The starting design was a 125-residue nanobody (VHH) modelled against an acylphosphatase from Lactobacillales.

Target: MRKKLVFHGKLSEGGVKYVAQRYAMQFHLTGVSSRGPEGTVVAEVQGNEDAIDQFKKKMAAGNQFFSVDKIDEETIPEIDEKMFRIG

Starting design: QVQLVESGGGVVQPGRSLRLSCAASGSTGSLIIPGWYRQAPGKQRELVASIFALGGSTNYADSVKGRFTISRDNSKNTMYLQMNSLKPEDTAVYYCYAPYLYRVTPNTLRIDGYWGQGTQVTVSS

Modelled complex:
Amino acid sequence: MRKKLVFHGKLSEGGVKYVAQRYAMQFHLTGVSSRGPEGTVVAEVQGNEDAIDQFKKKMAAGNQFFSVDKIDEETIPEIDEKMFRIG
Amino acid sequence: QVQLVESGGGVVQPGRSLRLSCAASGSTGSLIIPGWYRQAPGKQRELVASIFALGGSTNYADSVKGRFTISRDNSKNTMYLQMNSLKPEDTAVYYCYAPYLYRVTPNTLRIDGYWGQGTQVTVSS
């Protein structure tokens, strides 16, 4: 399964793209994270559905440098890839 | 509507222990990373301890590491804070906090957090 996730909140600090990469690696997900429009962070994540759910919850928890208040999600076609990269 | 009820606060001497409880009810969302915060008079509310609902990993403020332990009992929907070796600087109102993830449309999730009313902890001789 592959999903496009758009994270909204206070995301200008905290290296959020790299936090997404760390969590994706922890849950064995491939994909990419990048800055989106209007201060958002966009992550495409691919792997097991339960792992994607764990990834969403980990990101939703935030930390002392960033917070998430909304996630938009869309199921998108899978691609052949082996890593989670920074876009 | 989610309700959080704290209990277990009180007045104790330095070096003693207290155990705080936070019971949650009414949730229809997924709990993310609940925790305990505290606020001393004239200070900002600060994180004391948190626990990831999925897998149970914990995080503590430096000032309480080794003295405080956060835990959850999923069967009772209750979170605990065991506070050992209490110091006067631990005096504060302690709040439990529970963020939930809700699906509000097929394509949108929201994070809504809920706070308890607070319980006073006073450490004084």

Numbering runs sequentially along each chain, not by an antibody scheme. All structures were predicted, and every effect on binding was judged from those models rather than measured.

The nanobody sat across a helix and a strand of the target. From CDR1 and CDR2, its I32, I33, F52 and L54 covered the helical stretch from target Q54 to A61. CDR3 ran alongside the strand, with the backbones of N107, L109 and I111 hydrogen-bonded to target E73, I71 and D69, respectively. Binder R103 formed a salt bridge with target E73, though it also lay near the target's positive K3 and K56.

Variant 1 introduced L54Y and R110I. L54 had rested against target Q54, while R110 in CDR3 only grazed target D69 and K70. Predicted binding was essentially unchanged, and the starting design remained the running best. The tyrosine lay against target K57 and hydrogen-bonded to it, perhaps just compensating for the lost Q54 contact. I110 stayed as peripheral as the arginine.

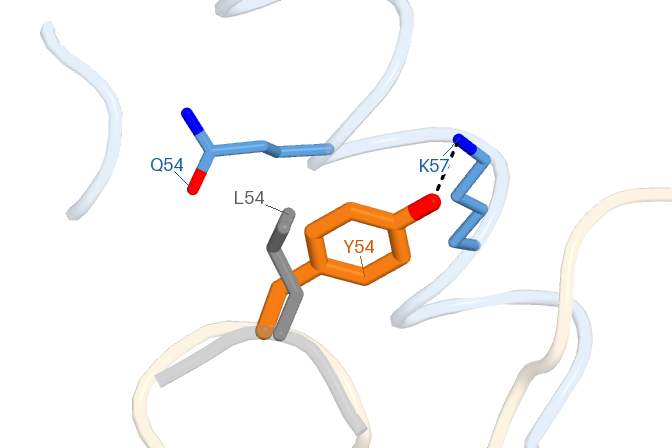
L54Y near target Q54 and K57, with the old side chain gray, the new one orange and target residues blue. The close-ups each come from a single predicted structure, whose polar contacts are dashed; the description keeps to bonds found in a majority of the models.

Variant 2 combined I32T, P106D and L109M. I32 had covered target K57, A60 and A61, P106 had skimmed target E73, and L109 had nestled against target K56 and I71. The set was predicted to diminish binding sharply and was dropped. M109 kept the leucine's contacts and F52 gained target A61, but T32 reached only A61. Reduced nonpolar cover on the helix may have hurt, as may an aspartate near the acidic E73.

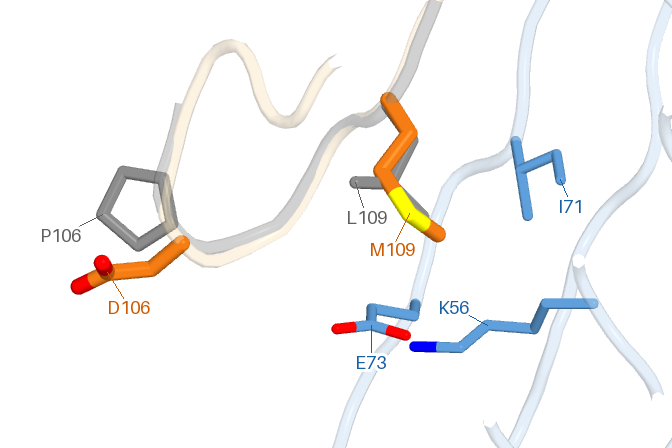
L109M and P106D beside target K56, I71 and E73.

Variant 3 carried I33V, L101R and P106S. I33 had leaned on target A61, while L101 in CDR3 had brushed target K57, A60 and I71, and P106 had brushed E73. Predicted binding fell steeply, and the model could not place the nanobody reliably. An arginine near the helix's lysines might be repelled, but there were no dependable contacts to confirm that.

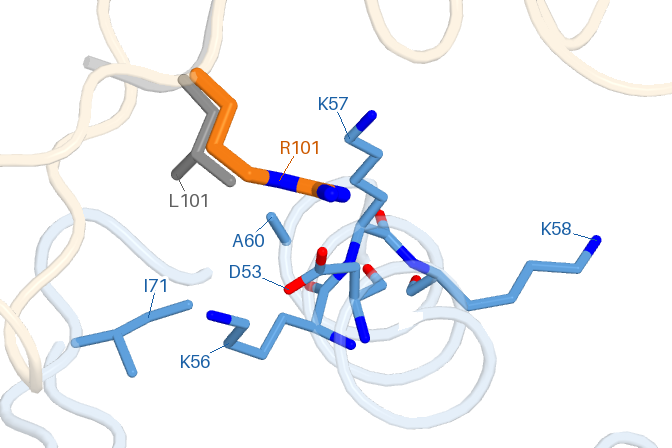
L101R overlaid on the earlier pose, among target D53, K56, K57, K58, A60 and I71.

Variant 4 made the changes I32V, L101F and T108G. I32 had lain on the target helix with L101 just within reach of it, and T108 had touched target K70 and hydrogen-bonded to D72. Together they were predicted to diminish binding greatly, leaving the pose uncertain. Glycine removes the threonine's hydroxyl and loosens the backbone, which could have unsettled the strand pairing, though the other changes may share the blame.

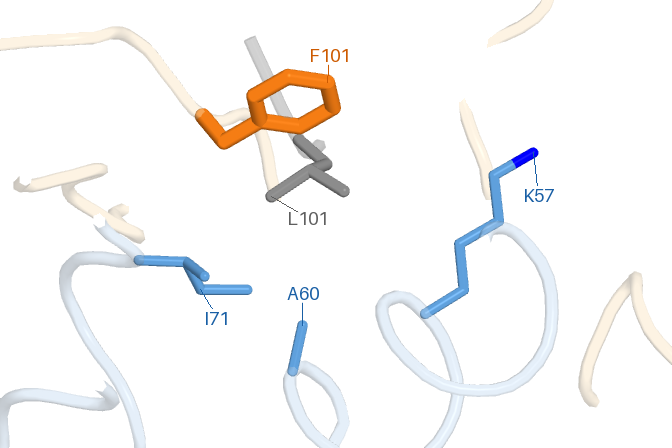
L101F overlaid on the earlier pose, near target K57, A60 and I71.

Variant 5 paired L54N with L109H, replacing the leucines that met target Q54 and target K56 and I71, respectively. This pair was predicted to diminish binding and was set aside. H109 hydrogen-bonded to target K56 and E73 and still touched I71, but N54 made only glancing contact with the helix. The new polar bonds apparently did not repay the loss of leucine surface.

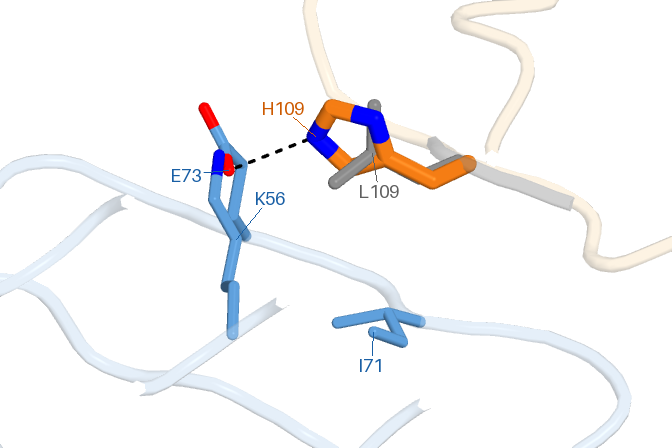
L109H with target K56, I71 and E73.

In variant 6, I33F and F52L altered the residue on target A61 and the ring lying against target K57 and K58. Modelled binding weakened. F33 still met A61, whereas L52 had no lasting hold on the target. A broad ring probably suits the long aliphatic stems of those lysines better than leucine does.

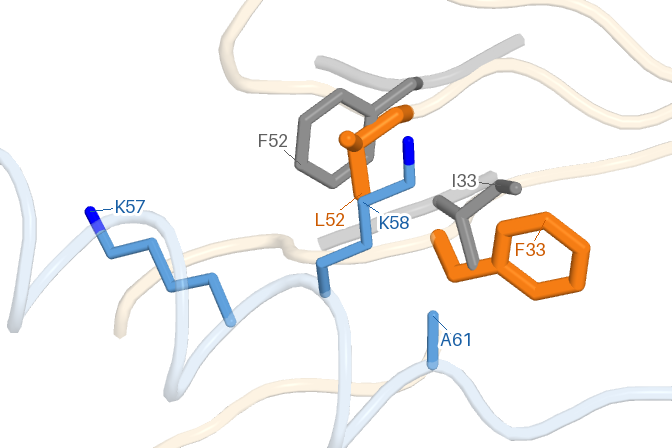
F52L and I33F by target K57, K58 and A61.

Variant 7 brought together S30Q, I32Y and I111M. S30 in CDR1 had grazed target K57, I32 had covered the helix, and I111 had fitted against target A60, V68 and D69. The prediction was for much weaker binding, with no trustworthy placement. Each replacement was longer than the original, so crowding is a plausible but unverified cause.

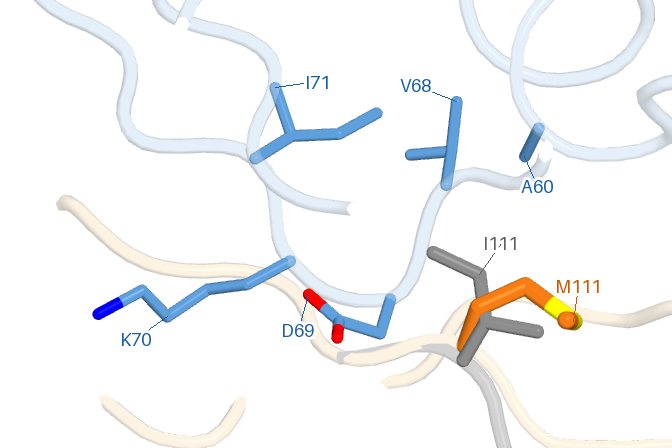
I111M beside target A60, V68, D69, K70 and I71.

Variant 8 tried F52Q, S57E and I111Y. F52 had lain along target K57 and K58, the binder's S57 in CDR2 had skimmed target K58, and I111 had bridged helix and strand. These were predicted to diminish binding severely, and no convincing pose emerged. Any attraction between the glutamate and target K58 was presumably outweighed by losing the ring at 52, adding bulk at 111, or both.

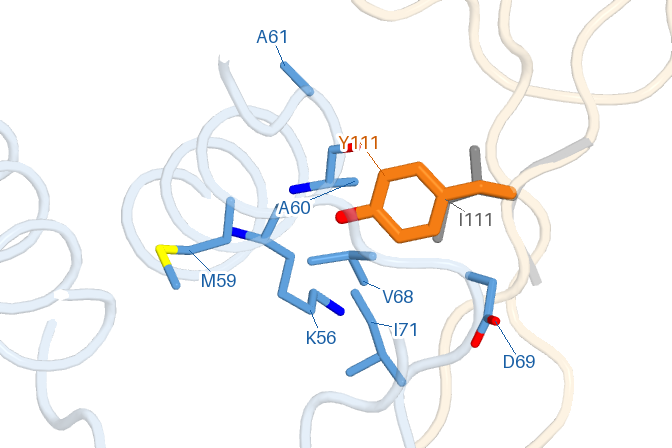
I111Y overlaid on the earlier pose, among target K56, M59, A60, A61, V68, D69 and I71.

Variant 9 joined F52L, at the contact with target K57 and K58, to L109R, at the contact with target K56 and I71. Again predicted binding dropped heavily and the docking was unreliable. Arginine could have brought unwelcome positive charge near target K56 and the binder's own R103, compounding the loss of the ring.

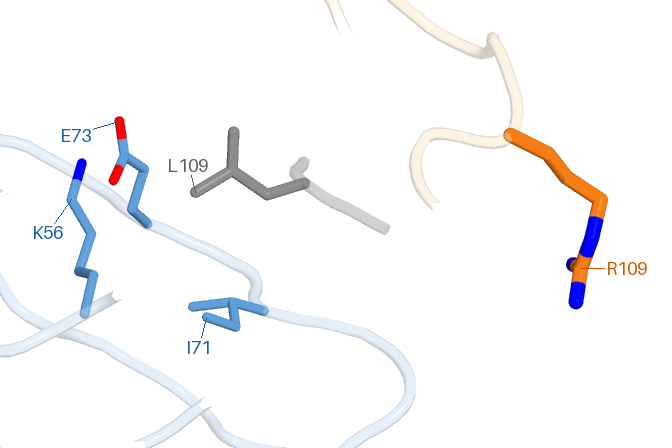
L109R overlaid on the earlier pose, near target K56, I71 and E73.

Variant 10 used L109F and I111N, changing the CDR3 side chains that faced target K56 and I71 and target A60, V68 and D69. A large loss of binding was predicted. The pose shifted, F109 traded its side-chain contacts for target E73, and L101 settled against target I71. N111 hydrogen-bonded to the backbone of target A60 and V68, and both positions kept their strand pairing. Those bonds seemed a poor substitute for the lost nonpolar packing.

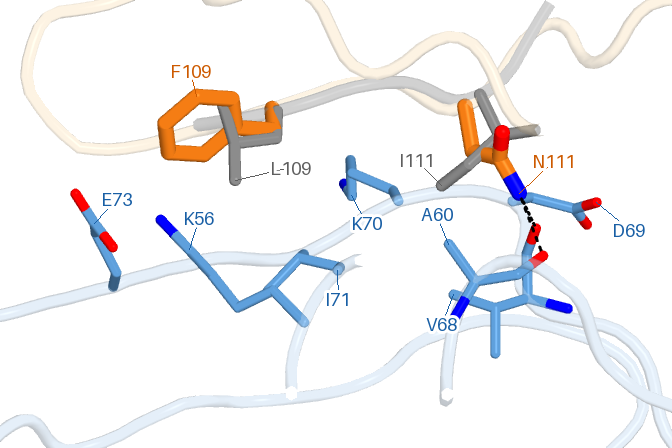
I111N and L109F with target K56, A60, V68, D69, K70, I71 and E73.

Variant 11 made T108S and L109V, where T108 had engaged target K70 and D72, and L109 target K56 and I71. The two were predicted to diminish binding. S108 kept the hydrogen bond to D72 but lost K70, and V109 kept I71 but lost K56. Binder I111 also let go of target V68, although L54 gained target K57. The smaller side chains likely left the strand less well covered.

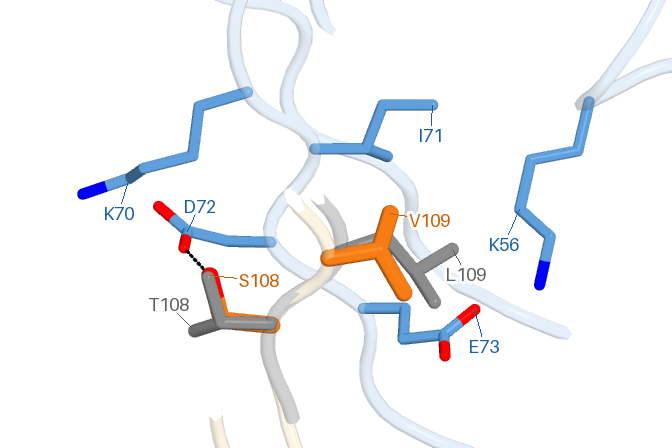
L109V and T108S alongside target K56, K70, I71, D72 and E73.

Variant 12 coupled F52L with L109Y, again replacing the ring on target K57 and K58 and the leucine on target K56 and I71. Computed binding declined, so the starting design was still the running best. Y109 retained the leucine's contacts, added packing against target E73, and hydrogen-bonded to K56 and E73. L52 held only K58, making it the likelier liability, although F52L was never tested alone.

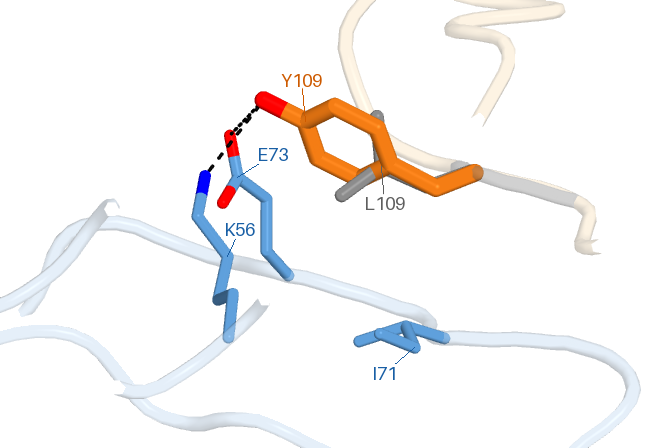
L109Y with target K56, I71 and E73.

Variant 13 comprised I32F, L54F and I111L. The original residues had contacted target K57, A60 and A61, target Q54, and target A60, V68 and D69, respectively. The trio was predicted to diminish binding markedly and yielded no dependable pose. All three stayed hydrophobic, which suggests that shape mattered too, but the responsible change could not be identified.

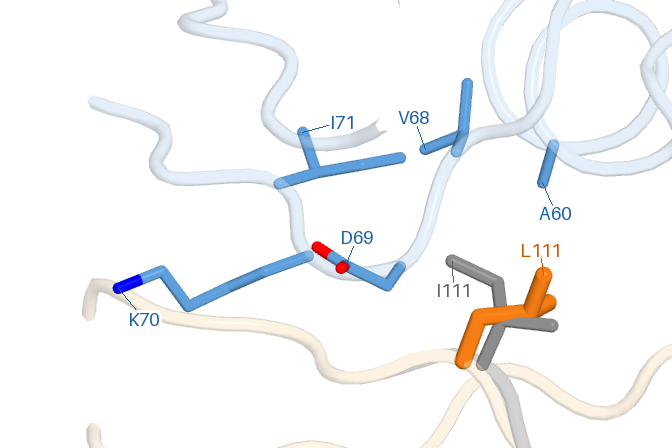
I111L near target A60, V68, D69, K70 and I71.

Variant 14 introduced R103E, L109P and I111F. R103 had supplied the salt bridge to target E73, while L109 and I111 had paired with the target strand. Predicted binding was far weaker, and the nanobody's position was unresolved. Proline lacks the backbone NH used in strand pairing, and glutamate would face a like charge in E73. Either could have been damaging, as could the ring at 111.

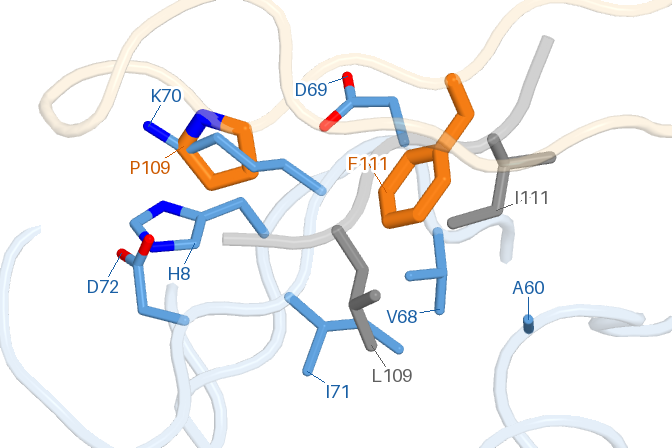
I111F and L109P overlaid on the earlier pose, with target H8, A60, V68, D69, K70, I71 and D72.

Variant 15 combined P99K, L109Y and I111V. P99 in CDR3 had made no persistent target contact, L109 had met target K56 and I71, and I111 had met target A60, V68 and D69. This combination was predicted to boost binding, and it became the running best with all three changes carried forward. K99 hydrogen-bonded to the backbone of target A61, near the helix end, where exposed carbonyls can suit a lysine. Y109 repeated its contacts from variant 12, this time with F52 intact. V111 gave up A60 but kept V68, D69 and the strand pairing. The added hydrogen bonds probably helped, though no single change can be credited.

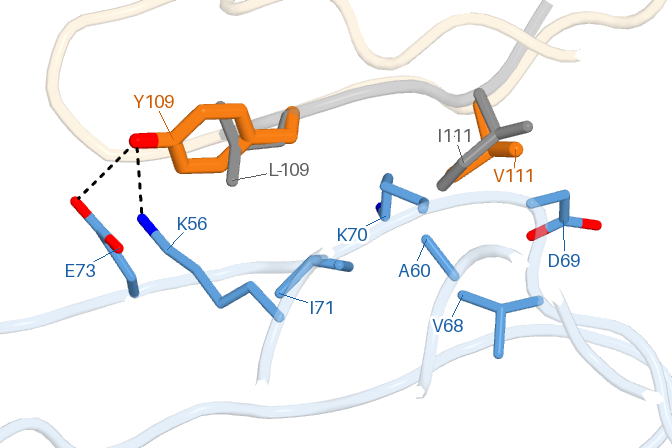
L109Y and I111V with target K56, A60, V68, D69, K70, I71 and E73.

Variant 16 added I32L and L54V. In the running best, I32 touched target A60 and A61, and L54 touched target Q54. The pair was predicted to boost binding further, and both were kept. L32 regained target K57, while V54 met target F27 and K57 as well as Q54. Modest reshaping of these aliphatic side chains appeared to seat the binder more snugly on the helical surface.

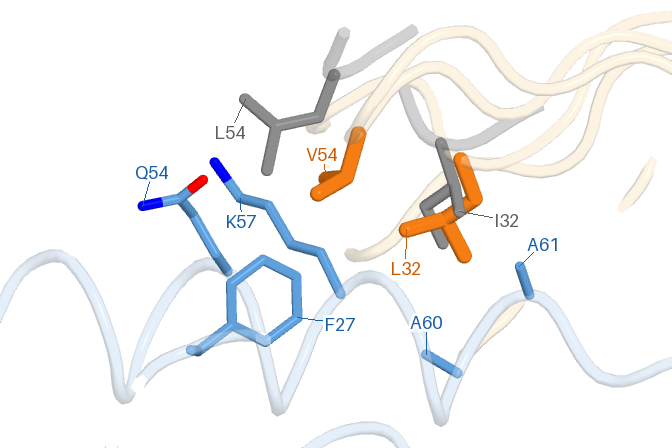
I32L and L54V against target F27, Q54, K57, A60 and A61.

Variant 16 was the best design overall, carrying I32L, L54V, P99K, L109Y and I111V. Its interface was modelled with confidence, and its predicted binding was far stronger than the starting design's.

Final design: QVQLVESGGGVVQPGRSLRLSCAASGSTGSLLIPGWYRQAPGKQRELVASIFAVGGSTNYADSVKGRFTISRDNSKNTMYLQMNSLKPEDTAVYYCYAKYLYRVTPNTYRVDGYWGQGTQVTVSS

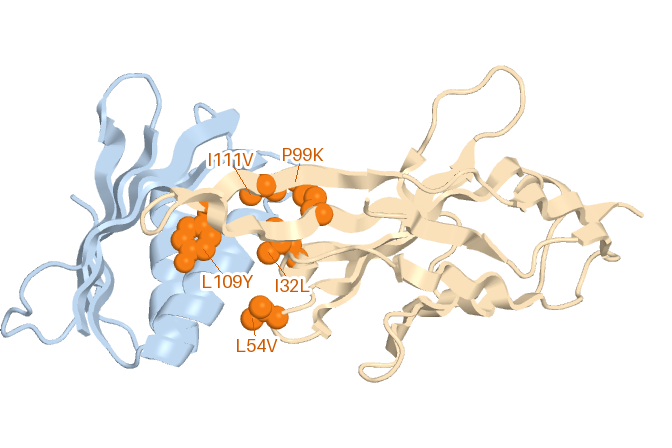
The whole final complex, with the target pale blue, the binder pale orange and side chains that differ from the start as orange spheres.

The predictions favored a binder that held both helix and strand. On the helix, they favored aliphatic side chains at binder positions 32, 33 and 54, covering target K57, A60, A61, Q54 and nearby F27. They also favored phenylalanine at 52 against target K58 and A61, and lysine at 99 reaching the A61 backbone.

Along the strand, the preferred design kept backbone pairing through positions 107, 109 and 111, threonine at 108 for target K70 and D72, and arginine at 103 for target E73. Position 109 did best with tyrosine, which in the final model lay against target K56, I71 and E73 and hydrogen-bonded to K56. Position 111 suited a compact, beta-branched valine or isoleucine.

The predictions argued against aromatic or polar residues at 32 and 111, losing the ring at 52, trimming 108, and proline in the paired strand. Because changes always came in groups, these cautions remain inferences. Extra hydrogen bonds did not rescue variants that gave up nonpolar contact.